# Shaping an antibody interface against a Nannocystis quinol monooxygenase

The target was a quinol monooxygenase from Nannocystis: MAIRQVITFRVQRGAAQAFIDGFGPIIDKVRGEDGCEQYELFVGHSDPDLLVMLERWRDVAAMQGALAKHYKGPDDPSVAFFRLVEGPPTRERYEV

The starting binder was an antibody Fv: VH: QVQLVQSGAEVKKPGASVKVSCKASGYTSTDDYNNWVRQAPGQGLEWMGDIRLSDGSTQYDKKFQGRVTMTRDTSISTAYMELSRLRSDDTAVYYCARLFYDKSKKELKTVWGQGTTVTVSS VL: DIQMTQSPSFLSASVGDRVTITCRASQGISYTLAWYQQKPEKAPKRLIYAAVLLSSGVPSRFSGSGSGTEFTLTISSLQPEDFATYYCQQGFRGTATFGQGTKLEIK

Folding the sequences together gives this model.
């Protein structure tokens, strides 16, 4: 069953471009994974500190396998940009 | 090479207003925040407010609401802070500071002006 | 209204010592905290942002830790140039508040 995921980030005031640039390498790698149909980050038009990740996956197993490869532990330098997020992001998942 | 240069020292009487300027150079970013922070003699840092340079929207600390106005003129890369109805306890050094993203270093940076001494005395 | 409380207010230490300074927020602020160093007659200099990220040009003996309400600045081995006043600042949801400062003096 195909999965759509919508993740909303609120970043520190003025940090959107830093967040985008930090996330870019992971986004590029995840987009190349088998079963990844969409993995795109958008900036809010009216709120520049609001960002939305739109994801689409062939199935849950493809998603879990891809994300496990490219997300290191929370203290790893490759994910340090997540320190720019204010509070937990919101996440919505849909079967498609 | 981003530098903030502030206007010179001012001496004011109680009840007057002061307007401090903060001019940026070596700078090409379009969507940053200019902060104003003051420090009374022998005291700590006190945030006054900020202004978003792209649209002029402002946010003031509650302590200064109604007495402070922050503006900017993007054509000359300059931000302003005006404080009205001055009292002797407004005597302080007033700093501007800019938060901006340095794309070459992939780093959020803060740069400070040199400070502007405002003395309020009769 | 987010209040920031630093401890200690004063700290006396020797060159080579390990020093920690703590900052407590009155409510959760995630990682939205910066550490500043200020020397007399000078503008502050930012050391740490996002609670843990070291600003470029800042020596690696400085480090930040914590999230939520409790934060720590650590200097692993004091150098003569580290004697200064240190401030934390929260920036959560666009607000900003400084702690009252910690003066670090030579013993």
């Amino acid at each position: 069953m195909a999965i759509r995921q919508v993740i909303t980030f609120r970043v520190q005031r003025g940090a959107a471009q830093a967040f985008i640039d930090g996330f870019g390498p992971i986004i590029d790698k995840v987009r190349g994974e088998d079963g990844c149909e969409q993995y795109e980050l958008f900036v809010g038009h009216s709120d520049p500190d609001l960002l939305v990740m739109l994801e689409r996956w062939r199935d849950v197993a493809a998603m879990q396998g891809a994300l496990a490869k490219h997300y290191k532990g929370p203290d790893d330098p490759s994910v340090a940009f997540f320190r720019l997020v204010e509070g937990p992001p919101t996440r919505e998942r849909y079967e498609v | 090479q981003v530098q903030l240069v502030q206007s010179g020292a001012e001496v004011k009487k109680p009840g007057a207003s002061v307007k401090v300027s903060c001019k940026a150079s070596g700078y090409t970013s379009t969507d940053d925040y200019n902060n104003w922070v003051r420090q009374a003699p022998g005291q700590g840092l006190e945030w006054m407010g900020d202004i978003r340079l792209s649209d002029g929207s402002t946010q003031y600390d509650k302590k200064f609401q109604g007495r402070v106005t922050m503006t900017r003129d993007t054509s000359i890369s300059t931000a302003y802070m005006e404080l009205s109805r001055l009292r002797s306890d407004d005597t302080a050094v007033y700093y501007c500071a800019r938060l901006f993203y340095d794309k070459s270093k992939k780093e959020l940076k803060t740069v400070w002006g040199q400070g502007t001494t405002v003395t309020v005395s009769s | 209204d987010i209040q920031m409380t630093q401890s200690p207010s004063f700290l006396s230490a020797s060159v080579g010592d390990r020093v920690t300074i703590t900052c407590r927020a009155s409510q959760g602020i995630s990682y939205t905290l910066a550490w500043y160093q200020q020397k007399p007659e000078k503008a502050p200099k930012r050391l740490i942002y996002a609670a843990v990220l070291l600003s470029s040009g800042v020596p690696s003996r400085f480090s930040g830790s914590g999230s939520g309400t409790e934060f720590t600045l650590t200097i692993s081995s004091l150098q003569p140039e580290d004697f200064a006043t240190y401030y934390c600042q929260q920036g959560f949801r666009g607000t900003a508040t400084f702690g009252q400062g910690t003066k670090l003096e030579i013993k």

The site combined the target's R10 to D21 stretch, its P48 and D49 loop, and a helix and loop spanning A80 to G87. The heavy chain covered R13 to D21 and P48, while the light chain faced R10, Q12 and R83 to G87.

Numbering is sequential along each chain, with binder residues marked heavy or light and unmarked residues belonging to the target. All structures and outcomes here were model predictions, and experiments might show something different. Each step modified the baseline, the best design up to that point.

## The light-chain loops and the R13 patch

Light Y31I replaced a tyrosine that lay against the target's R83. It underperformed the starting design in silico by a wide margin. Isoleucine still touched R83, and light T32 and light L53 gained contacts, but light S30 lost its hydrogen bond to the V85 backbone. A flat ring may have suited the arginine better than a branched side chain.

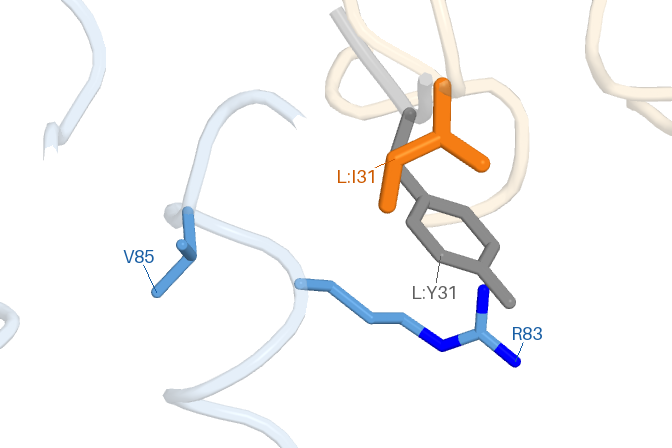
Light Y31I beside R83 and V85, with the old side chain gray, the new one orange and target residues blue. Here and below, any dashes link polar atoms that lie close in one sampled model; some don't hold up in repeat predictions, and the text doesn't count them.

The next step combined heavy Y33T, light T32S and light A96S. The tyrosine had touched R13 and G14, the threonine Q12, and the alanine nothing consistently. This variant outperformed the start in silico and became the baseline. Light S32 added a hydrogen bond to E86, heavy T33 kept only R13, and light S96 made no lasting contact. Heavy Q59 and heavy R52 closed on R13, the latter despite its like charge, and heavy R52 formed a salt bridge with D49. Light S30 let go of V85 and E86. The new polar bonds may have helped, but no single change could be credited.

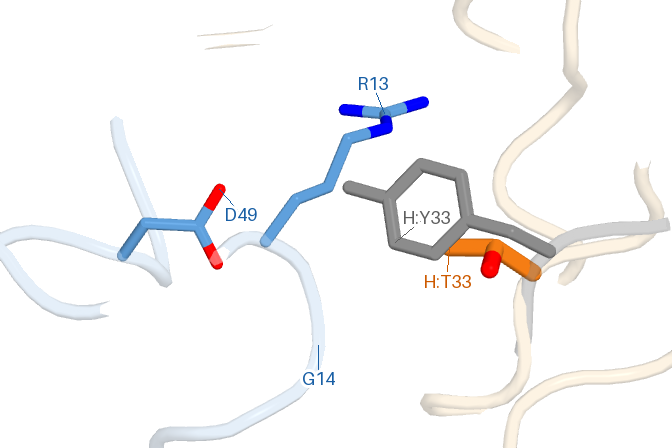
Heavy Y33T with target R13, G14 and D49.

Heavy Y101L, light S32D and light R93K came together. The tyrosine had rested on Q17, A18 and D21, hydrogen-bonding to D21; the serine had met Q12 and E86, and the arginine R10 and E86. The trio badly underperformed in silico. No reliable binding pose emerged, so contacts could not explain the loss.

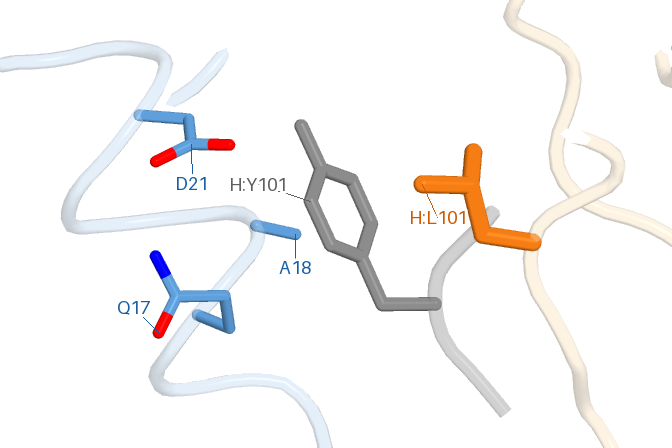
Heavy Y101L, laid onto the earlier design's pose, with target Q17, A18 and D21.

Heavy R52W, light S32R and light V52W enlarged residues that had contacted, respectively, R13, P48 and D49; Q12 and E86; and R83. In silico, the result underperformed severely and could not be placed on the target with confidence. Crowding was a possible but unconfirmed cause.

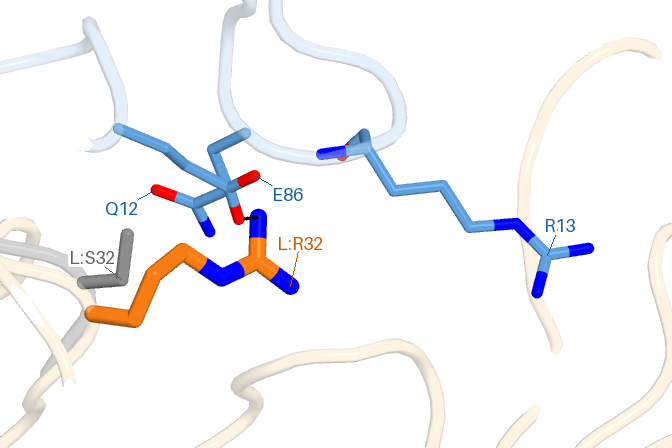
Light S32R with target Q12, R13 and E86.

Light S30N, light S32D and light L53P altered a serine bonded to the G87 backbone, the serine bonded to E86, and a leucine grazing A80. Together they underperformed the baseline in silico. Light N30 bonded to the V85 backbone instead, light P53 lacked a stable contact, and light R93 stopped packing against R10. Light D32 set a negative charge beside E86, making repulsion a plausible contributor.

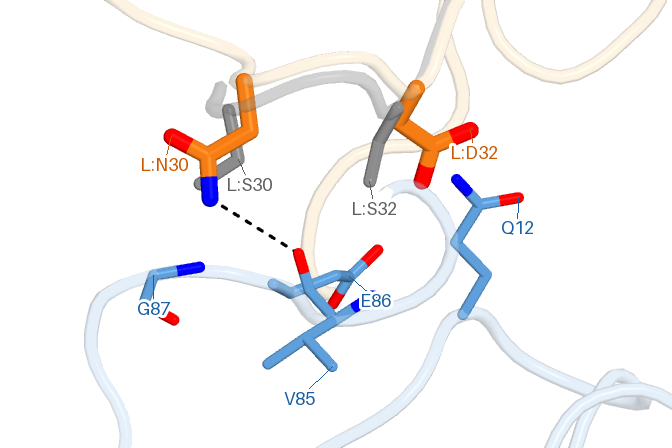
Light S30N and light S32D with target Q12, V85, E86 and G87.

## The two helices and their neighboring loops

Light L53F changed only the leucine that skimmed A80. It outperformed the baseline in silico and was carried forward. The phenylalanine lay against both A80 and R83, probably covering helix surface that leucine had hardly reached.

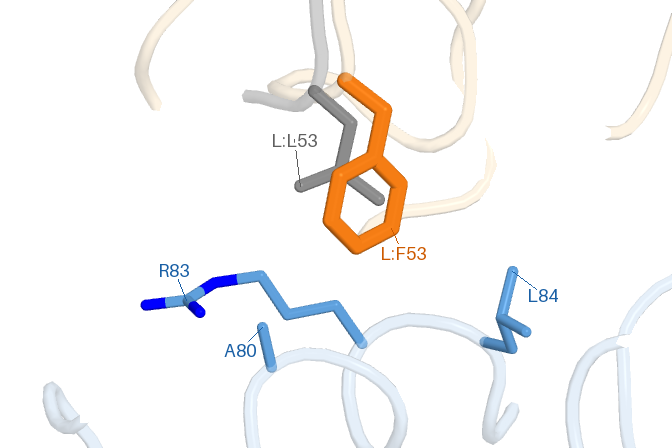
Light L53F with target A80, R83 and L84.

Heavy T33Y restored the original tyrosine where threonine touched R13. The variant roughly matched the baseline in silico, and threonine stayed. Contact with G14 returned, while heavy R52 lost its D49 salt bridge and its closeness to R13. The tie suggested that the earlier three-change gain owed little to heavy Y33T.

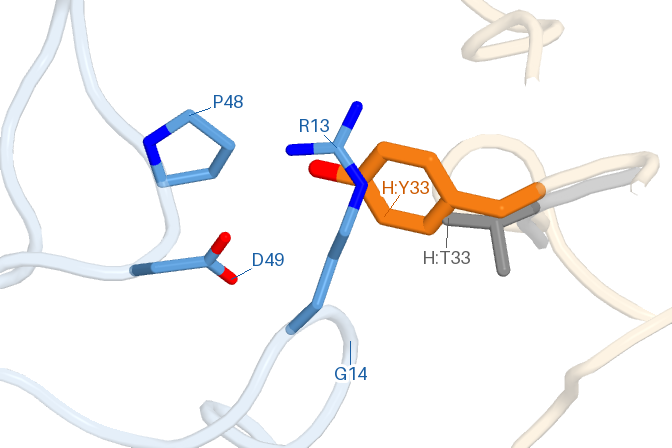
Heavy T33Y with target R13, G14, P48 and D49.

Heavy S57A, light Y31D and light S32A changed residues that had supplied a backbone hydrogen bond to R13, packing against R83, and a hydrogen bond to E86. The combination underperformed in silico. Heavy A57 kept the backbone bond, which needed no particular side chain, and light D31 formed a salt bridge with R83. Light A32 touched Q12 but could not bond to E86. The new charge pair apparently did not cover the losses.

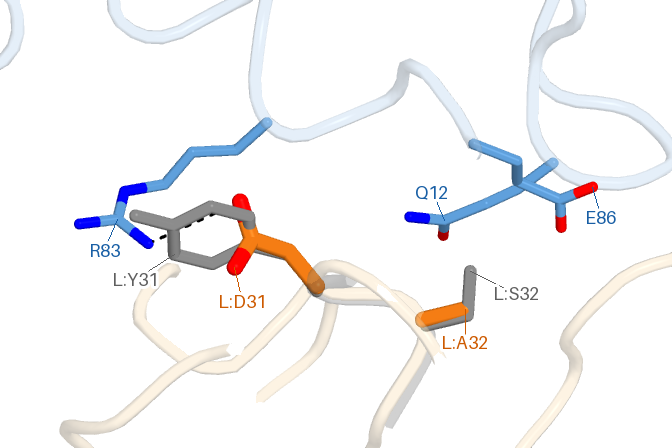
Light Y31D and light S32A with target Q12, R83 and E86.

Heavy Y101V shortened the residue spanning Q17, A18 and D21. This change alone underperformed drastically in silico, leaving no trustworthy pose. Valine offered neither a broad ring nor a hydroxyl, so the tyrosine was probably an anchor on this helix.

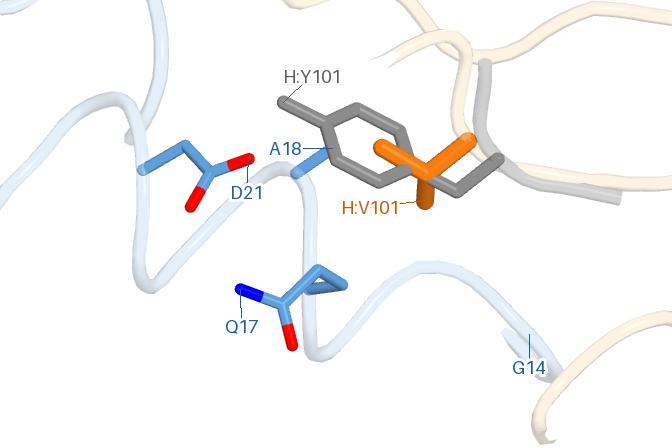
Heavy Y101V with target G14, Q17, A18 and D21.

Light S32H put a ring where serine touched Q12 and bonded to E86. It underperformed heavily in silico. Histidine reached Q12, L84 and E86 and bonded to the V85 and E86 backbone, but light S30 lost G87 and light R93 lost R10. The larger residue seemed to gain its contacts at its neighbors' expense.

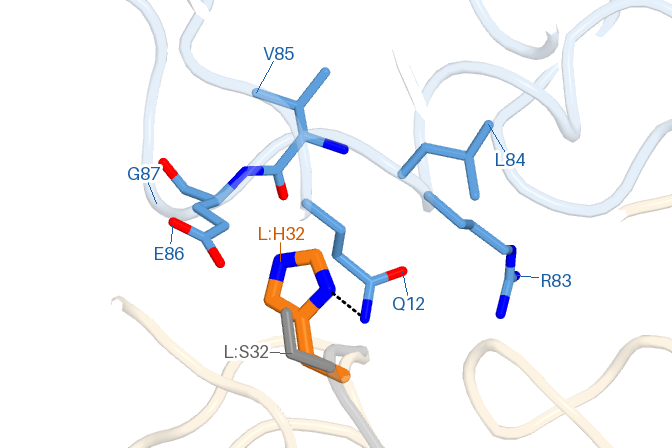
Light S32H with target Q12 and R83 through G87.

Heavy I51W enlarged a residue that only brushed R13. In silico it performed on a par with the baseline, and it was not kept. Tryptophan found no consistent target contact; heavy D50 stopped packing against R13, while light V52 met R83. This position appeared to contribute little directly.

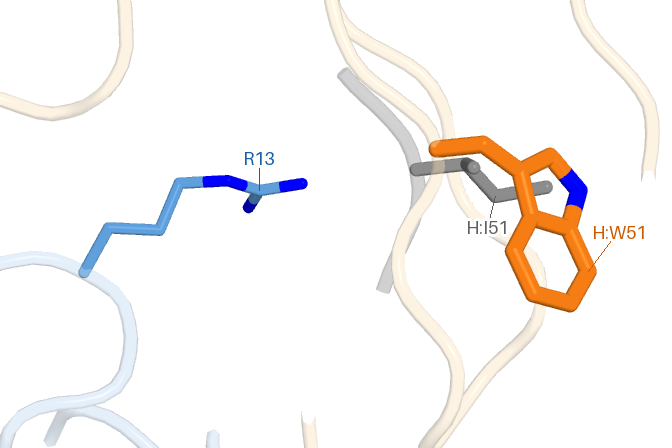
Heavy I51W with target R13.

Heavy D31N, heavy L108M and light S32K changed residues that had grazed G14, rested on A15 and A18, and engaged Q12 and E86. The set underperformed by a large margin in silico. The asparagine stayed peripheral, and methionine kept leucine's partners. Lysine bonded to Q12 and the R83 and L84 backbone, while light S30 lost G87 and light F92 lost E86. Bulk at light position 32 was again the likely trouble, though this step did not isolate it.

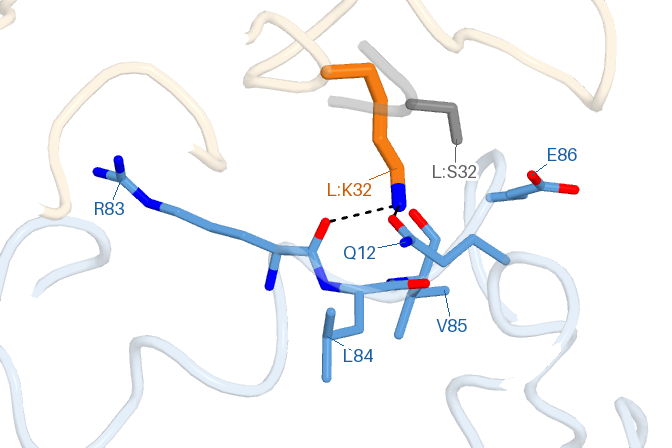
Light S32K with target Q12 and R83 through E86.

## Around E86, R83 and D49

Light F92H exchanged the ring lying against E86 for a smaller, more polar one. The baseline outperformed it in silico. Histidine also touched E86, so the contacts left the difference unexplained.

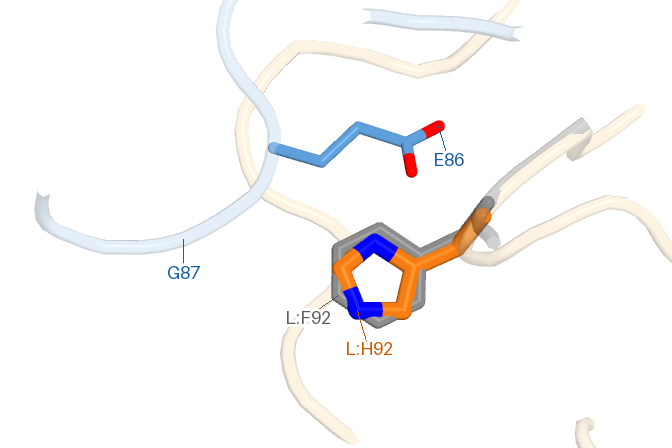
Light F92H with target E86 and G87.

Light Y31E put an acid in place of the tyrosine on R83. It underperformed in silico. Glutamate only skimmed Q12, R83 and V85 and formed no salt bridge, although light V52 and light R93 gained packing. As with isoleucine and aspartate, losing the aromatic face was a plausible cost.

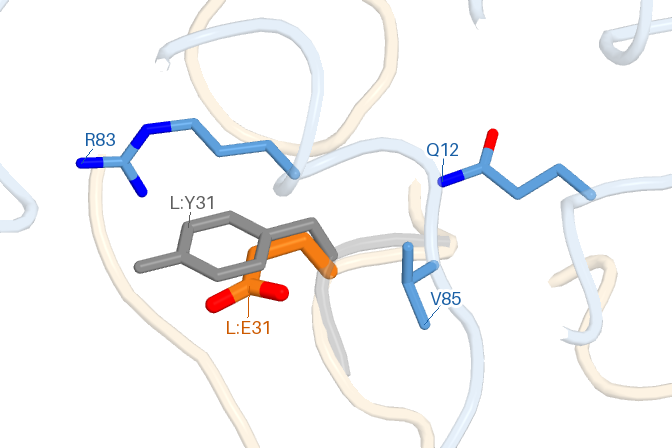
Light Y31E with target Q12, R83 and V85.

Heavy R52Y removed an arginine that touched P48 and paired with D49 but sat near the positive R13. The change underperformed in silico. Tyrosine contacted all of these and G14, hydrogen-bonding to D49 and the G14 backbone. Losing the charge may have mattered, but the salt bridge had vanished harmlessly with heavy T33Y, so the cause remained uncertain.

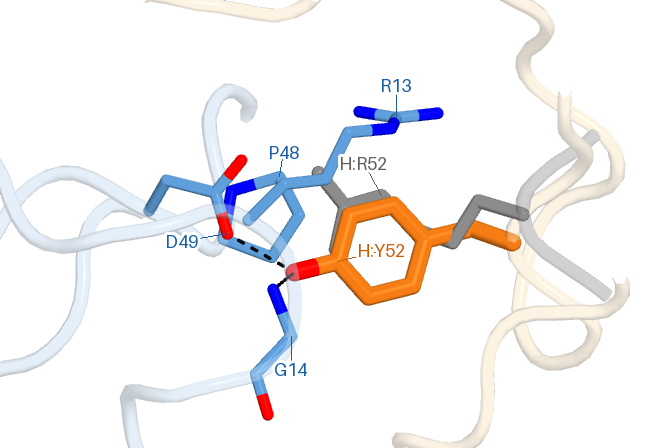
Heavy R52Y with target R13, G14, P48 and D49.

## Around D21 and Q12

Heavy Y101N placed a small amide where tyrosine covered Q17, A18 and D21. In silico it underperformed sharply. Asparagine still touched Q17 and A18 and hydrogen-bonded to D21, but no longer packed against D21. Taken with the valine result, this suggested that the ring's breadth mattered and a hydrogen bond was not enough.

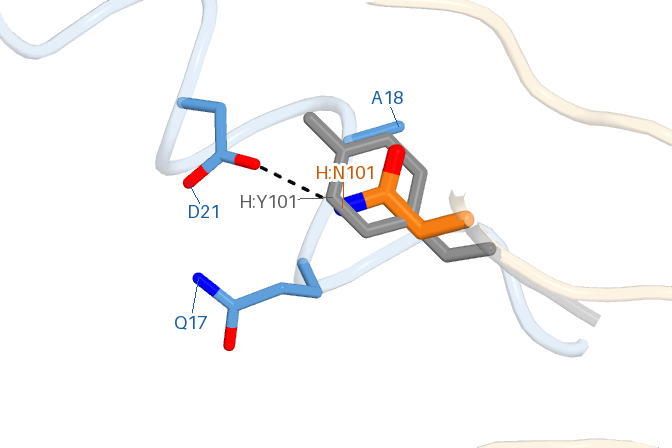
Heavy Y101N with target Q17, A18 and D21.

Light S32A, now alone, removed the hydroxyl bonded to E86. It greatly underperformed the baseline in silico. Alanine kept Q12 and light S30 gained a bond to the V85 backbone, but the serine's E86 bond disappeared, as did the bond from light R93 to the E86 backbone. The position seemed to need a hydroxyl as well as small size. The milder loss alongside heavy S57A and light Y31D hinted that those changes had partly compensated.

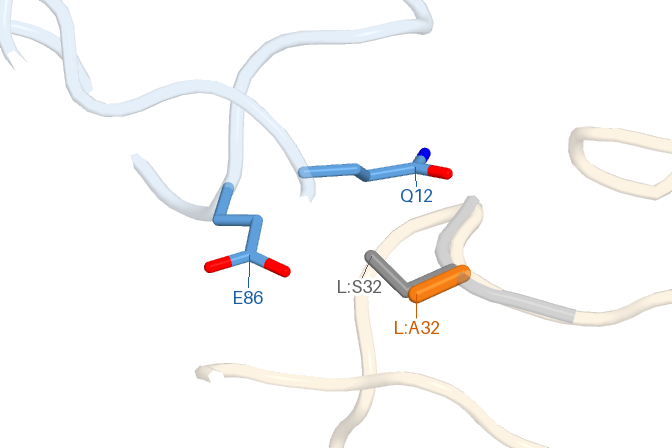
Light S32A with target Q12 and E86.

Light A50T extended an alanine that scarcely reached Q12, R83 and L84. The variant outperformed the baseline in silico and replaced it. Threonine hydrogen-bonded to Q12 and settled against R83 and L84, although light F53 lost R83. Its hydroxyl and methyl groups probably suited this partly polar, partly greasy spot.

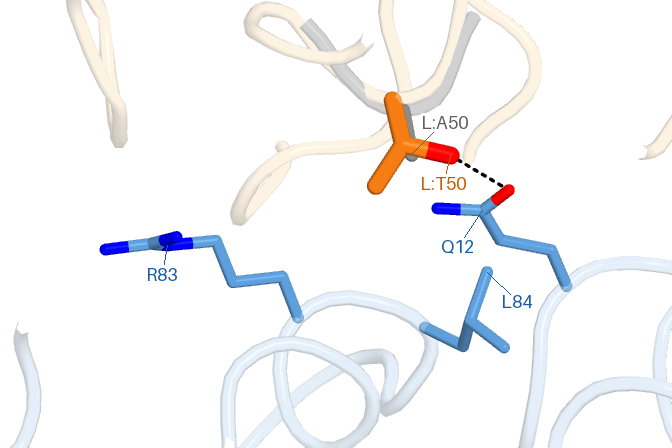
Light A50T with target Q12, R83 and L84.

## The whole interface

The best design carried heavy Y33T with light T32S, A50T, L53F and A96S, and far outperformed the start in silico: VH: QVQLVQSGAEVKKPGASVKVSCKASGYTSTDDTNNWVRQAPGQGLEWMGDIRLSDGSTQYDKKFQGRVTMTRDTSISTAYMELSRLRSDDTAVYYCARLFYDKSKKELKTVWGQGTTVTVSS VL: DIQMTQSPSFLSASVGDRVTITCRASQGISYSLAWYQQKPEKAPKRLIYTAVFLSSGVPSRFSGSGSGTEFTLTISSLQPEDFATYYCQQGFRGTSTFGQGTKLEIK

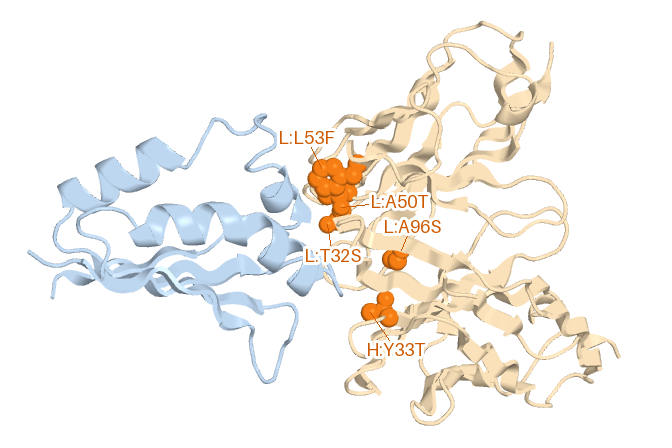
The final complex, with the target pale blue, the binder pale orange and side chains that differ from the start as orange spheres.

On the heavy chain, the predictions favored tyrosine at position 101, lying along the target's Q17 to D21 helix. Heavy K103 paired with D21 and heavy D50 with R13, though neither was varied, and heavy L108 covered A15 and A18. Arginine was preferred to tyrosine at heavy position 52, while the changes at heavy positions 33 and 51 mattered little alone.

On the light chain, the predictions favored tyrosine at 31 against R83 and a small hydroxyl-bearing serine at 32 facing E86, supported by light F92 and light R93. They also rewarded filling loose contacts, with threonine at light position 50 and phenylalanine at light position 53. They argued against replacing the rings of heavy Y101, light Y31 or light F92, and against bulk, charge or loss of the hydroxyl at light position 32, even when a replacement made more contacts of its own.